Interviewer: The target is shikimate kinase from Bacillaceae, an enzyme that phosphorylates shikimate on the route to aromatic amino acids.

Its sequence is: MHSIYLVGFMGSGKTSIAKGLQQWLRMETYDTDALIEANYGQSIPKIFAEDGEETFRQYETNTLKQTVQEDAIVATGGGIVEREENRSWLKEHGIVIFLETSWDEINRRLIHDTSRPIWNNQNRDKHALLHRRTPLYEEVADKTVITDDKSVEQICDEIIAFVHKIEKD

The starting 64-residue minibinder is: MSKKEKAAEVIIDYLDDISDDILDLFKENGFTVDSLAEETGGKINRKDIYKALAKIVEEIRKKQ

Predicted structure:
Amino acid sequence: MHSIYLVGFMGSGKTSIAKGLQQWLRMETYDTDALIEANYGQSIPKIFAEDGEETFRQYETNTLKQTVQEDAIVATGGGIVEREENRSWLKEHGIVIFLETSWDEINRRLIHDTSRPIWNNQNRDKHALLHRRTPLYEEVADKTVITDDKSVEQICDEIIAFVHKIEKD
Amino acid sequence: MSKKEKAAEVIIDYLDDISDDILDLFKENGFTVDSLAEETGGKINRKDIYKALAKIVEEIRKKQ
Repeated sequence: MHSIYLVGFMGSGKTSIAKGLQQWLRMETYDTDALIEANYGQSIPKIFAEDGEETFRQYETNTLKQTVQEDAIVATGGGIVEREENRSWLKEHGIVIFLETSWDEINRRLIHDTSRPIWNNQNRDKHALLHRRTPLYEEVADKTVITDDKSVEQICDEIIAFVHKIEKD
Repeated sequence: MSKKEKAAEVIIDYLDDISDDILDLFKENGFTVDSLAEETGGKINRKDIYKALAKIVEEIRKKQ
């Protein structure tokens, strides 16, 4: 079975869905950030602090291209689609699932305890980032699965049904 | 924009780019964007904020 790549904005549930798919498909799961930390021997925030964001992006690309391309489930970071090189690679390898979560649901899942202006009508940065990235996720995706108001099991069932359909040819 | 607000923006930008595992790690240990911004000591420099986040991740992982 081709490897399954999960893409989506932060808070879309990529890791939880990967764990659910592992149980049903009996495939190994990988997380690209965990692989980066293992490959380069540093935590992600330390890479950002010491080597910079551009270096993190290069490490992310290198790690993505080294992922197992059969019988694996790969959860990715929300920014994996930012580099064209990554998007081109994702379009040619494996089965890519976009876990689409609404702005309201993402906002609810985010770790914060205040109505900071970045989340109100006058702060456009994160809502605009989601809007800007959505076409990038759609570009690479073989299937989009809406996560709002669904259990992990329901989302996994949709993904499994799609993957089995594709693998039949 | 306040120093805390600027730090919160850097932290959210960081969280946007990473996997849900790190987001969940912070949430499971009681952190919010605002409390992470406070832990940076009012820093607005991205490098210093990332250093503070690295220490927090290290401290959490030592307890595990």

What does the site look like?

Designer: The target offers glycine-rich loops around Gly11 and Gly78, nonpolar surfaces at Met10, Pro45, Phe48 and Trp119, and charged groups such as Lys14, Asp31, Arg57 and Arg133. Every structure and binding outcome here is computed rather than measured.

Interviewer: Could D20Q give the binder a tighter predicted hold on the target?

Designer: No, the predicted hold is far looser. In the binder's second helix, Asp20 hydrogen-bonds to the backbone of target Gly11, Gly13 and Lys14 and forms a salt bridge with Lys14. Glutamine leaves no reliable pose, perhaps because a longer, neutral side chain suits this phosphate-binding loop poorly.

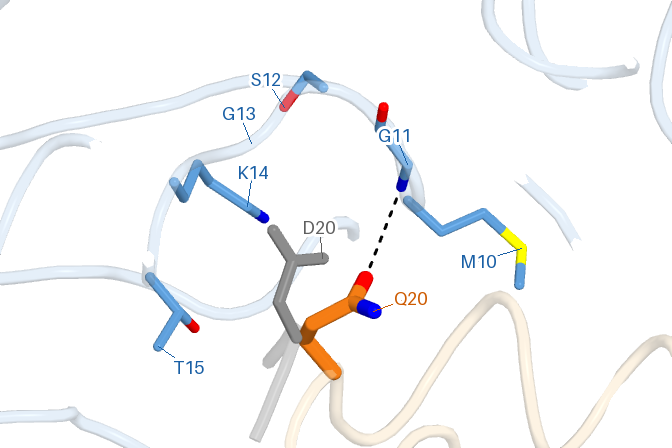
D20Q beside target Gly11, Gly13 and Lys14, with the old side chain gray, the new one orange and target residues blue. Only one of the repeated predictions is pictured each time, with dashes for its possible hydrogen bonds; only those that persist from model to model count as bonds in the text.

Interviewer: What's the verdict on T32K?

Designer: Unfavourable, with much weaker binding predicted. Thr32, in a binder loop, rests against target His112 and Asp113. The mutant cannot be placed with confidence. A long, flexible lysine may fit less neatly than compact threonine, despite the acid nearby.

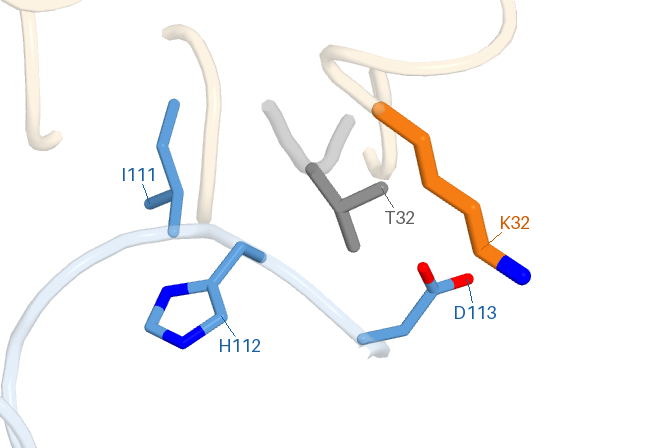
T32K overlaid on the earlier pose, near target Ile111, His112 and Asp113.

Interviewer: In which direction does D20E push binding?

Designer: Downward, in the prediction, and the pose becomes uncertain. Glutamate keeps the charge that pairs with target Lys14 and does less harm than glutamine. Both are longer than aspartate, so I infer that charge and reach each matter here.

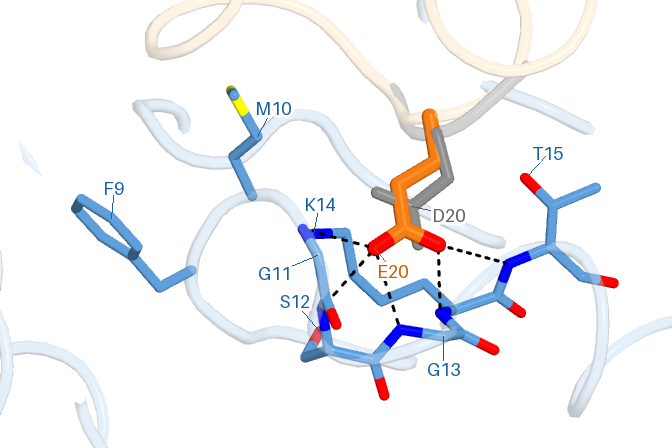
D20E beside the target stretch from Phe9 to Thr15.

Interviewer: Is the L15I mutant predicted to bind less well than the best design so far?

Designer: Yes, weaker binding is predicted. Leu15, in the binder's first helix, lies against target Met10 and Ile111. Isoleucine yields no dependable arrangement. It branches closer to the backbone, which may disturb either that packing or the helix.

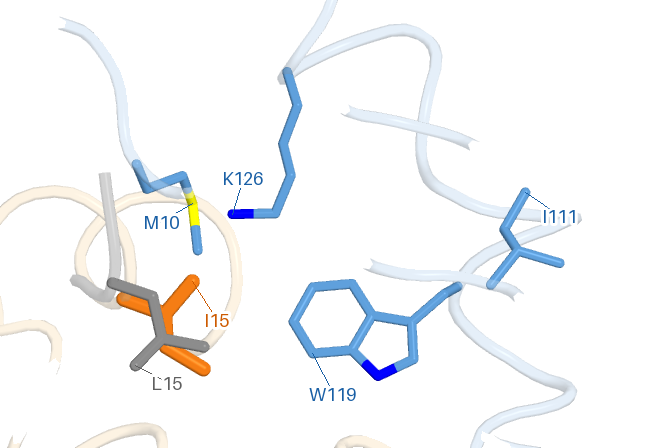
L15I with target Met10, Ile111, Trp119 and Lys126.

Interviewer: Could L15A tighten the modelled hold?

Designer: No, a looser hold is predicted, with no clear placement. Alanine suits a helix but probably cannot fill the space beside target Met10 and Ile111. Taken with isoleucine, this suggests that both the size and the shape of leucine count.

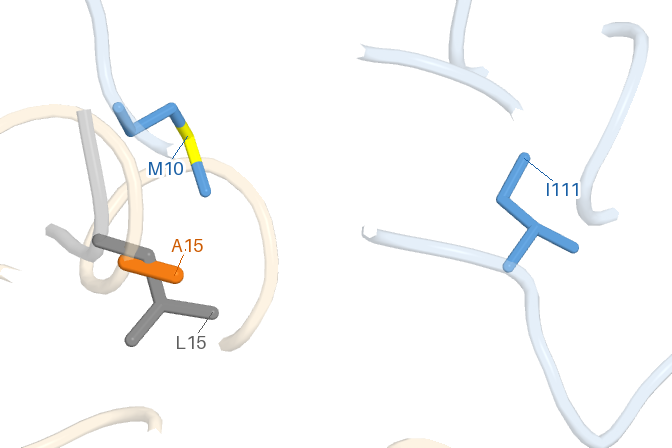
L15A beside target Met10 and Ile111.

Interviewer: What's the verdict on D34S?

Designer: Unfavourable, with weaker predicted binding. Asp34, in the binder's third helix, sits near target Asp113, so serine should remove a repulsion. Yet the mutant has no trustworthy pose, a result that this contact does not explain.

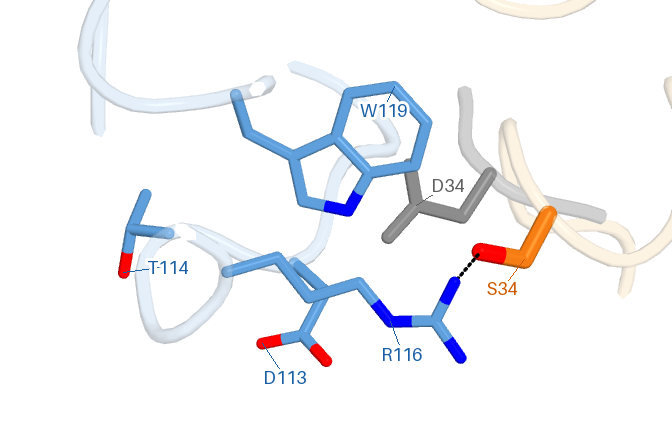
D34S near target Asp113, Thr114, Arg116 and Trp119.

Interviewer: Which way does I12Q push binding?

Designer: Sharply downward, as computed. Ile12, in the binder's first helix, nestles against target Trp119 and Lys126. With glutamine the binder's position is unresolved. A polar amide is probably a poor partner for an aromatic ring and the hydrocarbon stem of lysine.

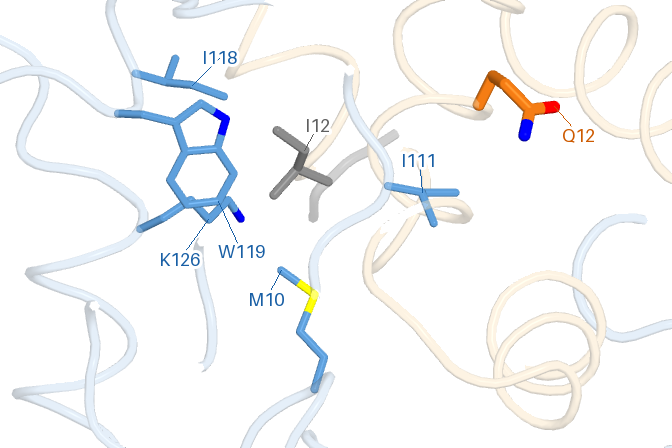
I12Q overlaid on the earlier pose, near target Met10, Trp119 and Lys126.

Interviewer: Would L53V be expected to bind less well than the best design so far?

Designer: Yes, weaker binding is expected. Leu53, in the binder's fourth helix, covers target Pro45. The shorter valine may fall short of that ring, although the modelled complex is too uncertain to show it.

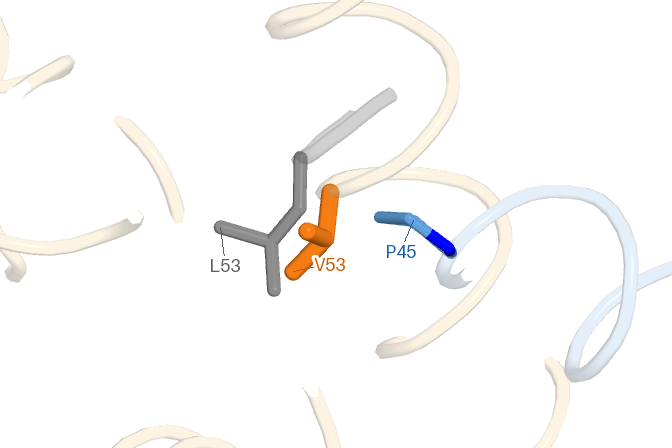
L53V beside target Pro45.

Interviewer: Could L36W give a firmer computed grip?

Designer: No, the predicted grip is looser. Leu36, in the binder's third helix, only grazes target Ile111. Tryptophan offers more surface but produces no convincing pose, possibly because its bulk crowds the binder's own helices.

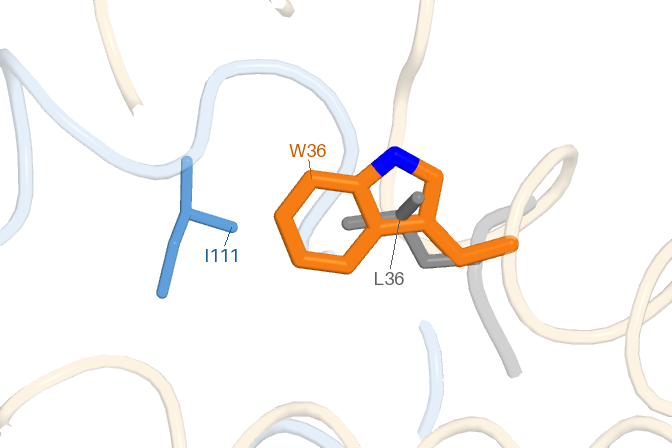
L36W beside target Ile111.

Interviewer: What's the verdict on D21Y?

Designer: Favourable: predicted binding improves, and this mutant replaces the start as the best design so far. Asp21, in the binder's second helix, hydrogen-bonds to target Thr15 but lies close to the like charge of target Asp31. Tyrosine gives up that bond and lies across target Asp31, Asp33 and Ala34, plausibly replacing repulsion with packing.

The pose also shifts. Binder Ile22 now meets target Ile44 and Pro45, binder Asp20 meets target Met10, and binder Glu9 is no longer close to target Asp125. Binder Asp17 loses its packing and salt bridge with target Arg57. The benefit may therefore come partly from the overall repositioning.

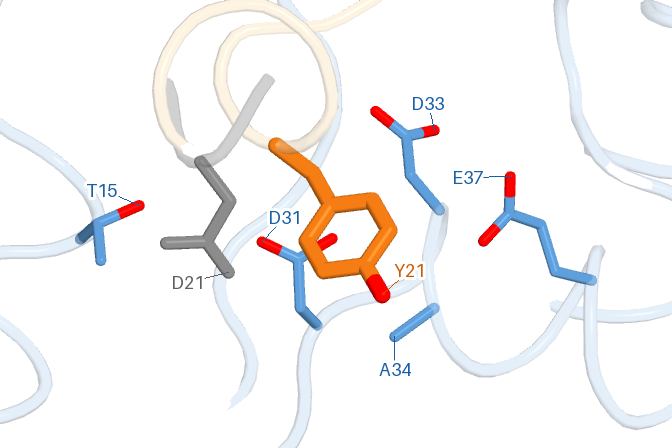
D21Y with target Thr15, Asp31, Asp33, Ala34 and Glu37.

Interviewer: With D21Y carried forward, in which direction does I12Y push binding?

Designer: Steeply downward, by prediction. Binder Ile12 still touches target Trp119, whereas the tyrosine mutant finds no secure placement. Since glutamine also fares badly, the position seems to want a nonpolar side chain of moderate size.

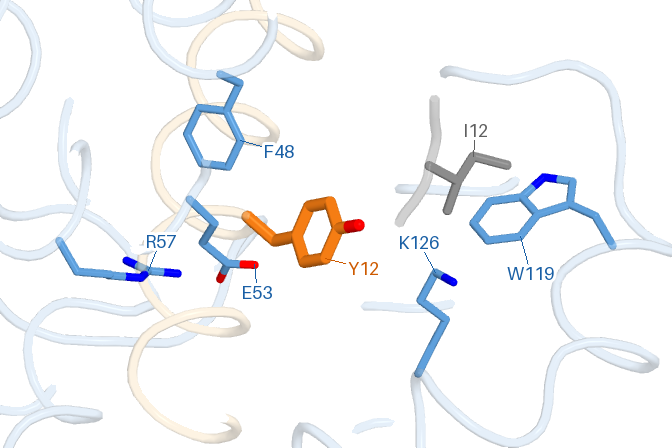
I12Y overlaid on the earlier pose, with target Phe48, Trp119 and Lys126.

Interviewer: Is weaker binding predicted for L15P than for the best design so far?

Designer: Yes, far weaker binding is predicted, and the pose is unreliable. Binder Leu15 now only brushes target Met10, so lost contact hardly accounts for it. Proline lacks the backbone hydrogen that a helix needs and probably distorts the first helix.

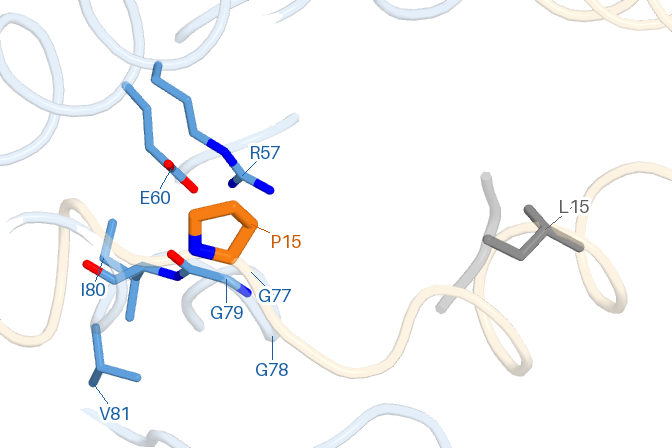
L15P overlaid on the earlier pose, with target Arg57, Glu60 and Gly77 to Val81.

Interviewer: Could K51R give the binder a tighter predicted hold?

Designer: No, the computed hold is much looser. Lys51, in the binder's fourth helix, makes only glancing contact with target Ala49. Arginine keeps the charge, yet no well-defined complex emerges. The contacts do not explain so large a drop.

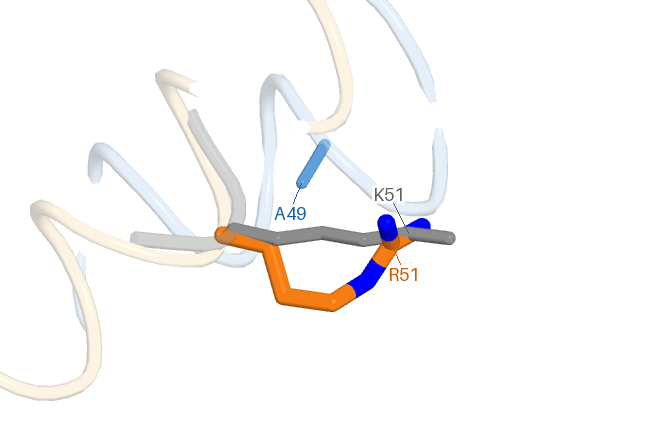
K51R beside target Ala49.

Interviewer: What's the verdict on Y21R?

Designer: Unfavourable, with far weaker binding predicted. Binder Tyr21 rests on target Asp31, Asp33 and Ala34. Arginine looks complementary to those acids, but leaves the pose in doubt. Tyrosine beats both a negative and a positive residue here, suggesting that the fit of its ring matters more than charge pairing.

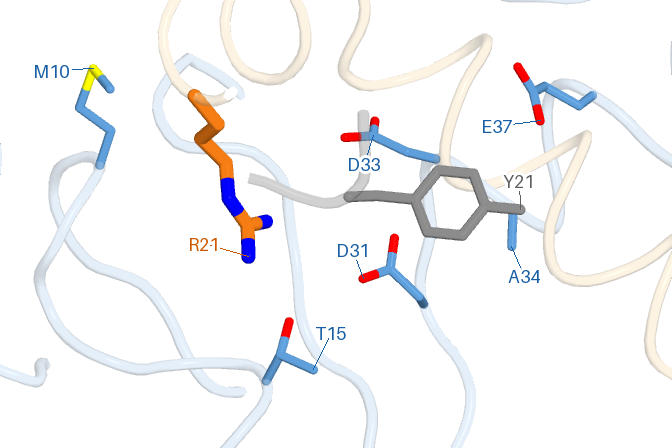
Y21R overlaid on the earlier pose, near target Asp31, Asp33, Ala34 and Glu37.

Interviewer: In which direction does D16A push binding?

Designer: Upward, in the prediction, making this the best design so far. Asp16, in the binder's first helix, touches target Met10 and Lys126 and forms a salt bridge with that lysine. Alanine keeps the Met10 contact, loses Lys126, and hydrogen-bonds through its backbone to target Arg133.

Nearby, binder Asp17 regains its packing and salt bridge with target Arg57, and binder Tyr14 reaches target Ile44. Binder Asp20 gives up its contact with target Met10, its hydrogen bond to Gly11 and its salt bridge with Lys14. A small, helix-friendly residue may let the first helix settle well enough to outweigh those losses.

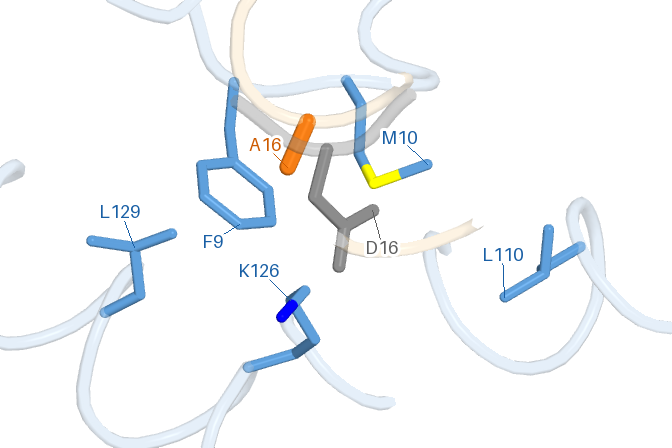
D16A with target Phe9, Met10, Lys126 and Leu129.

Interviewer: With D21Y and D16A both kept, is the D17R mutant expected to bind less well?

Designer: Yes, much weaker binding is expected. Asp17, at the end of the binder's first helix, forms salt bridges with target Arg57 and Arg133 and a backbone hydrogen bond with Gly79, though it lies near target Glu53. Arginine gives no credible pose. Facing those arginines with a positive charge probably costs more than any attraction to Glu53 returns.

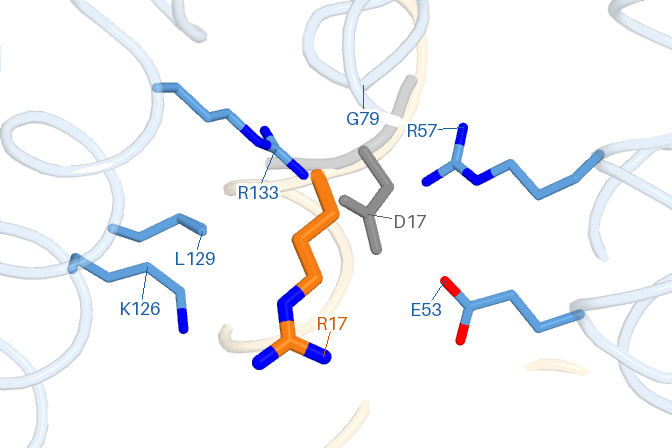
D17R overlaid on the earlier pose, near target Glu53, Arg57, Gly79 and Arg133.

Interviewer: Could Y14F tighten the modelled hold?

Designer: Yes, a far tighter hold is predicted, and the mutation is kept. In the binder's first helix, Phe14 sits against target Ile44, Pro45 and Phe48, just as tyrosine does. Binder Ile18 gains contact with target Phe48, while binder Asp34 loses a salt bridge with target Arg116. Only a hydroxyl is removed, so I infer that this nonpolar patch prefers a ring with no polar group to bury.

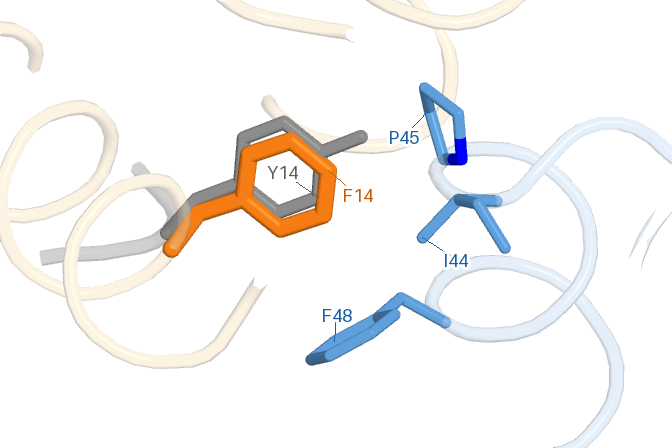
Y14F with target Ile44, Pro45 and Phe48.

Interviewer: Which design comes out best overall?

Designer: The one combining Y14F, D16A and D21Y. It has a confidently modelled interface and is predicted to bind far better than the start.

Its sequence is: MSKKEKAAEVIIDFLADISDYILDLFKENGFTVDSLAEETGGKINRKDIYKALAKIVEEIRKKQ

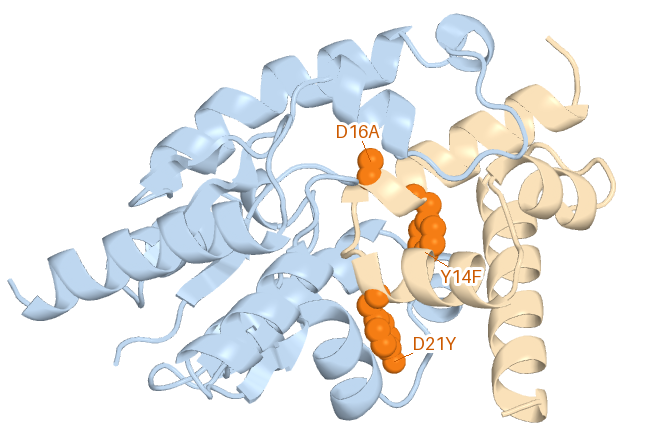
The whole final complex, with the target pale blue, the binder pale orange and the side chains changed by Y14F, D16A and D21Y as orange spheres.

Interviewer: So what does this target want from a binder?

Designer: The predictions favour nonpolar cover for target Ile44, Pro45 and Phe48, supplied by binder Phe14 along with Ile18, Ile22 and Leu53. They also favour binder Ile12 against target Trp119, a small Ala16 against target Met10, and a compact Thr32 beside target Asp113.

Among the polar contacts, they favour an acid at binder position 17 facing target Arg57 and Arg133, and a short aspartate at 20 against the backbone of target Lys14 and Thr15. At binder position 21 they prefer tyrosine, which in the final model lies over target Asp31 and Asp33 and hydrogen-bonds to Glu37.

On the binder, they argue against arginine at 17 or 21, longer side chains at 20 or 32, polar or bulky ones at 12, and a shorter one at 53. They also favour leaving Leu15, Asp34, Leu36 and Lys51 alone, since even a residue with little direct contact can be costly to replace.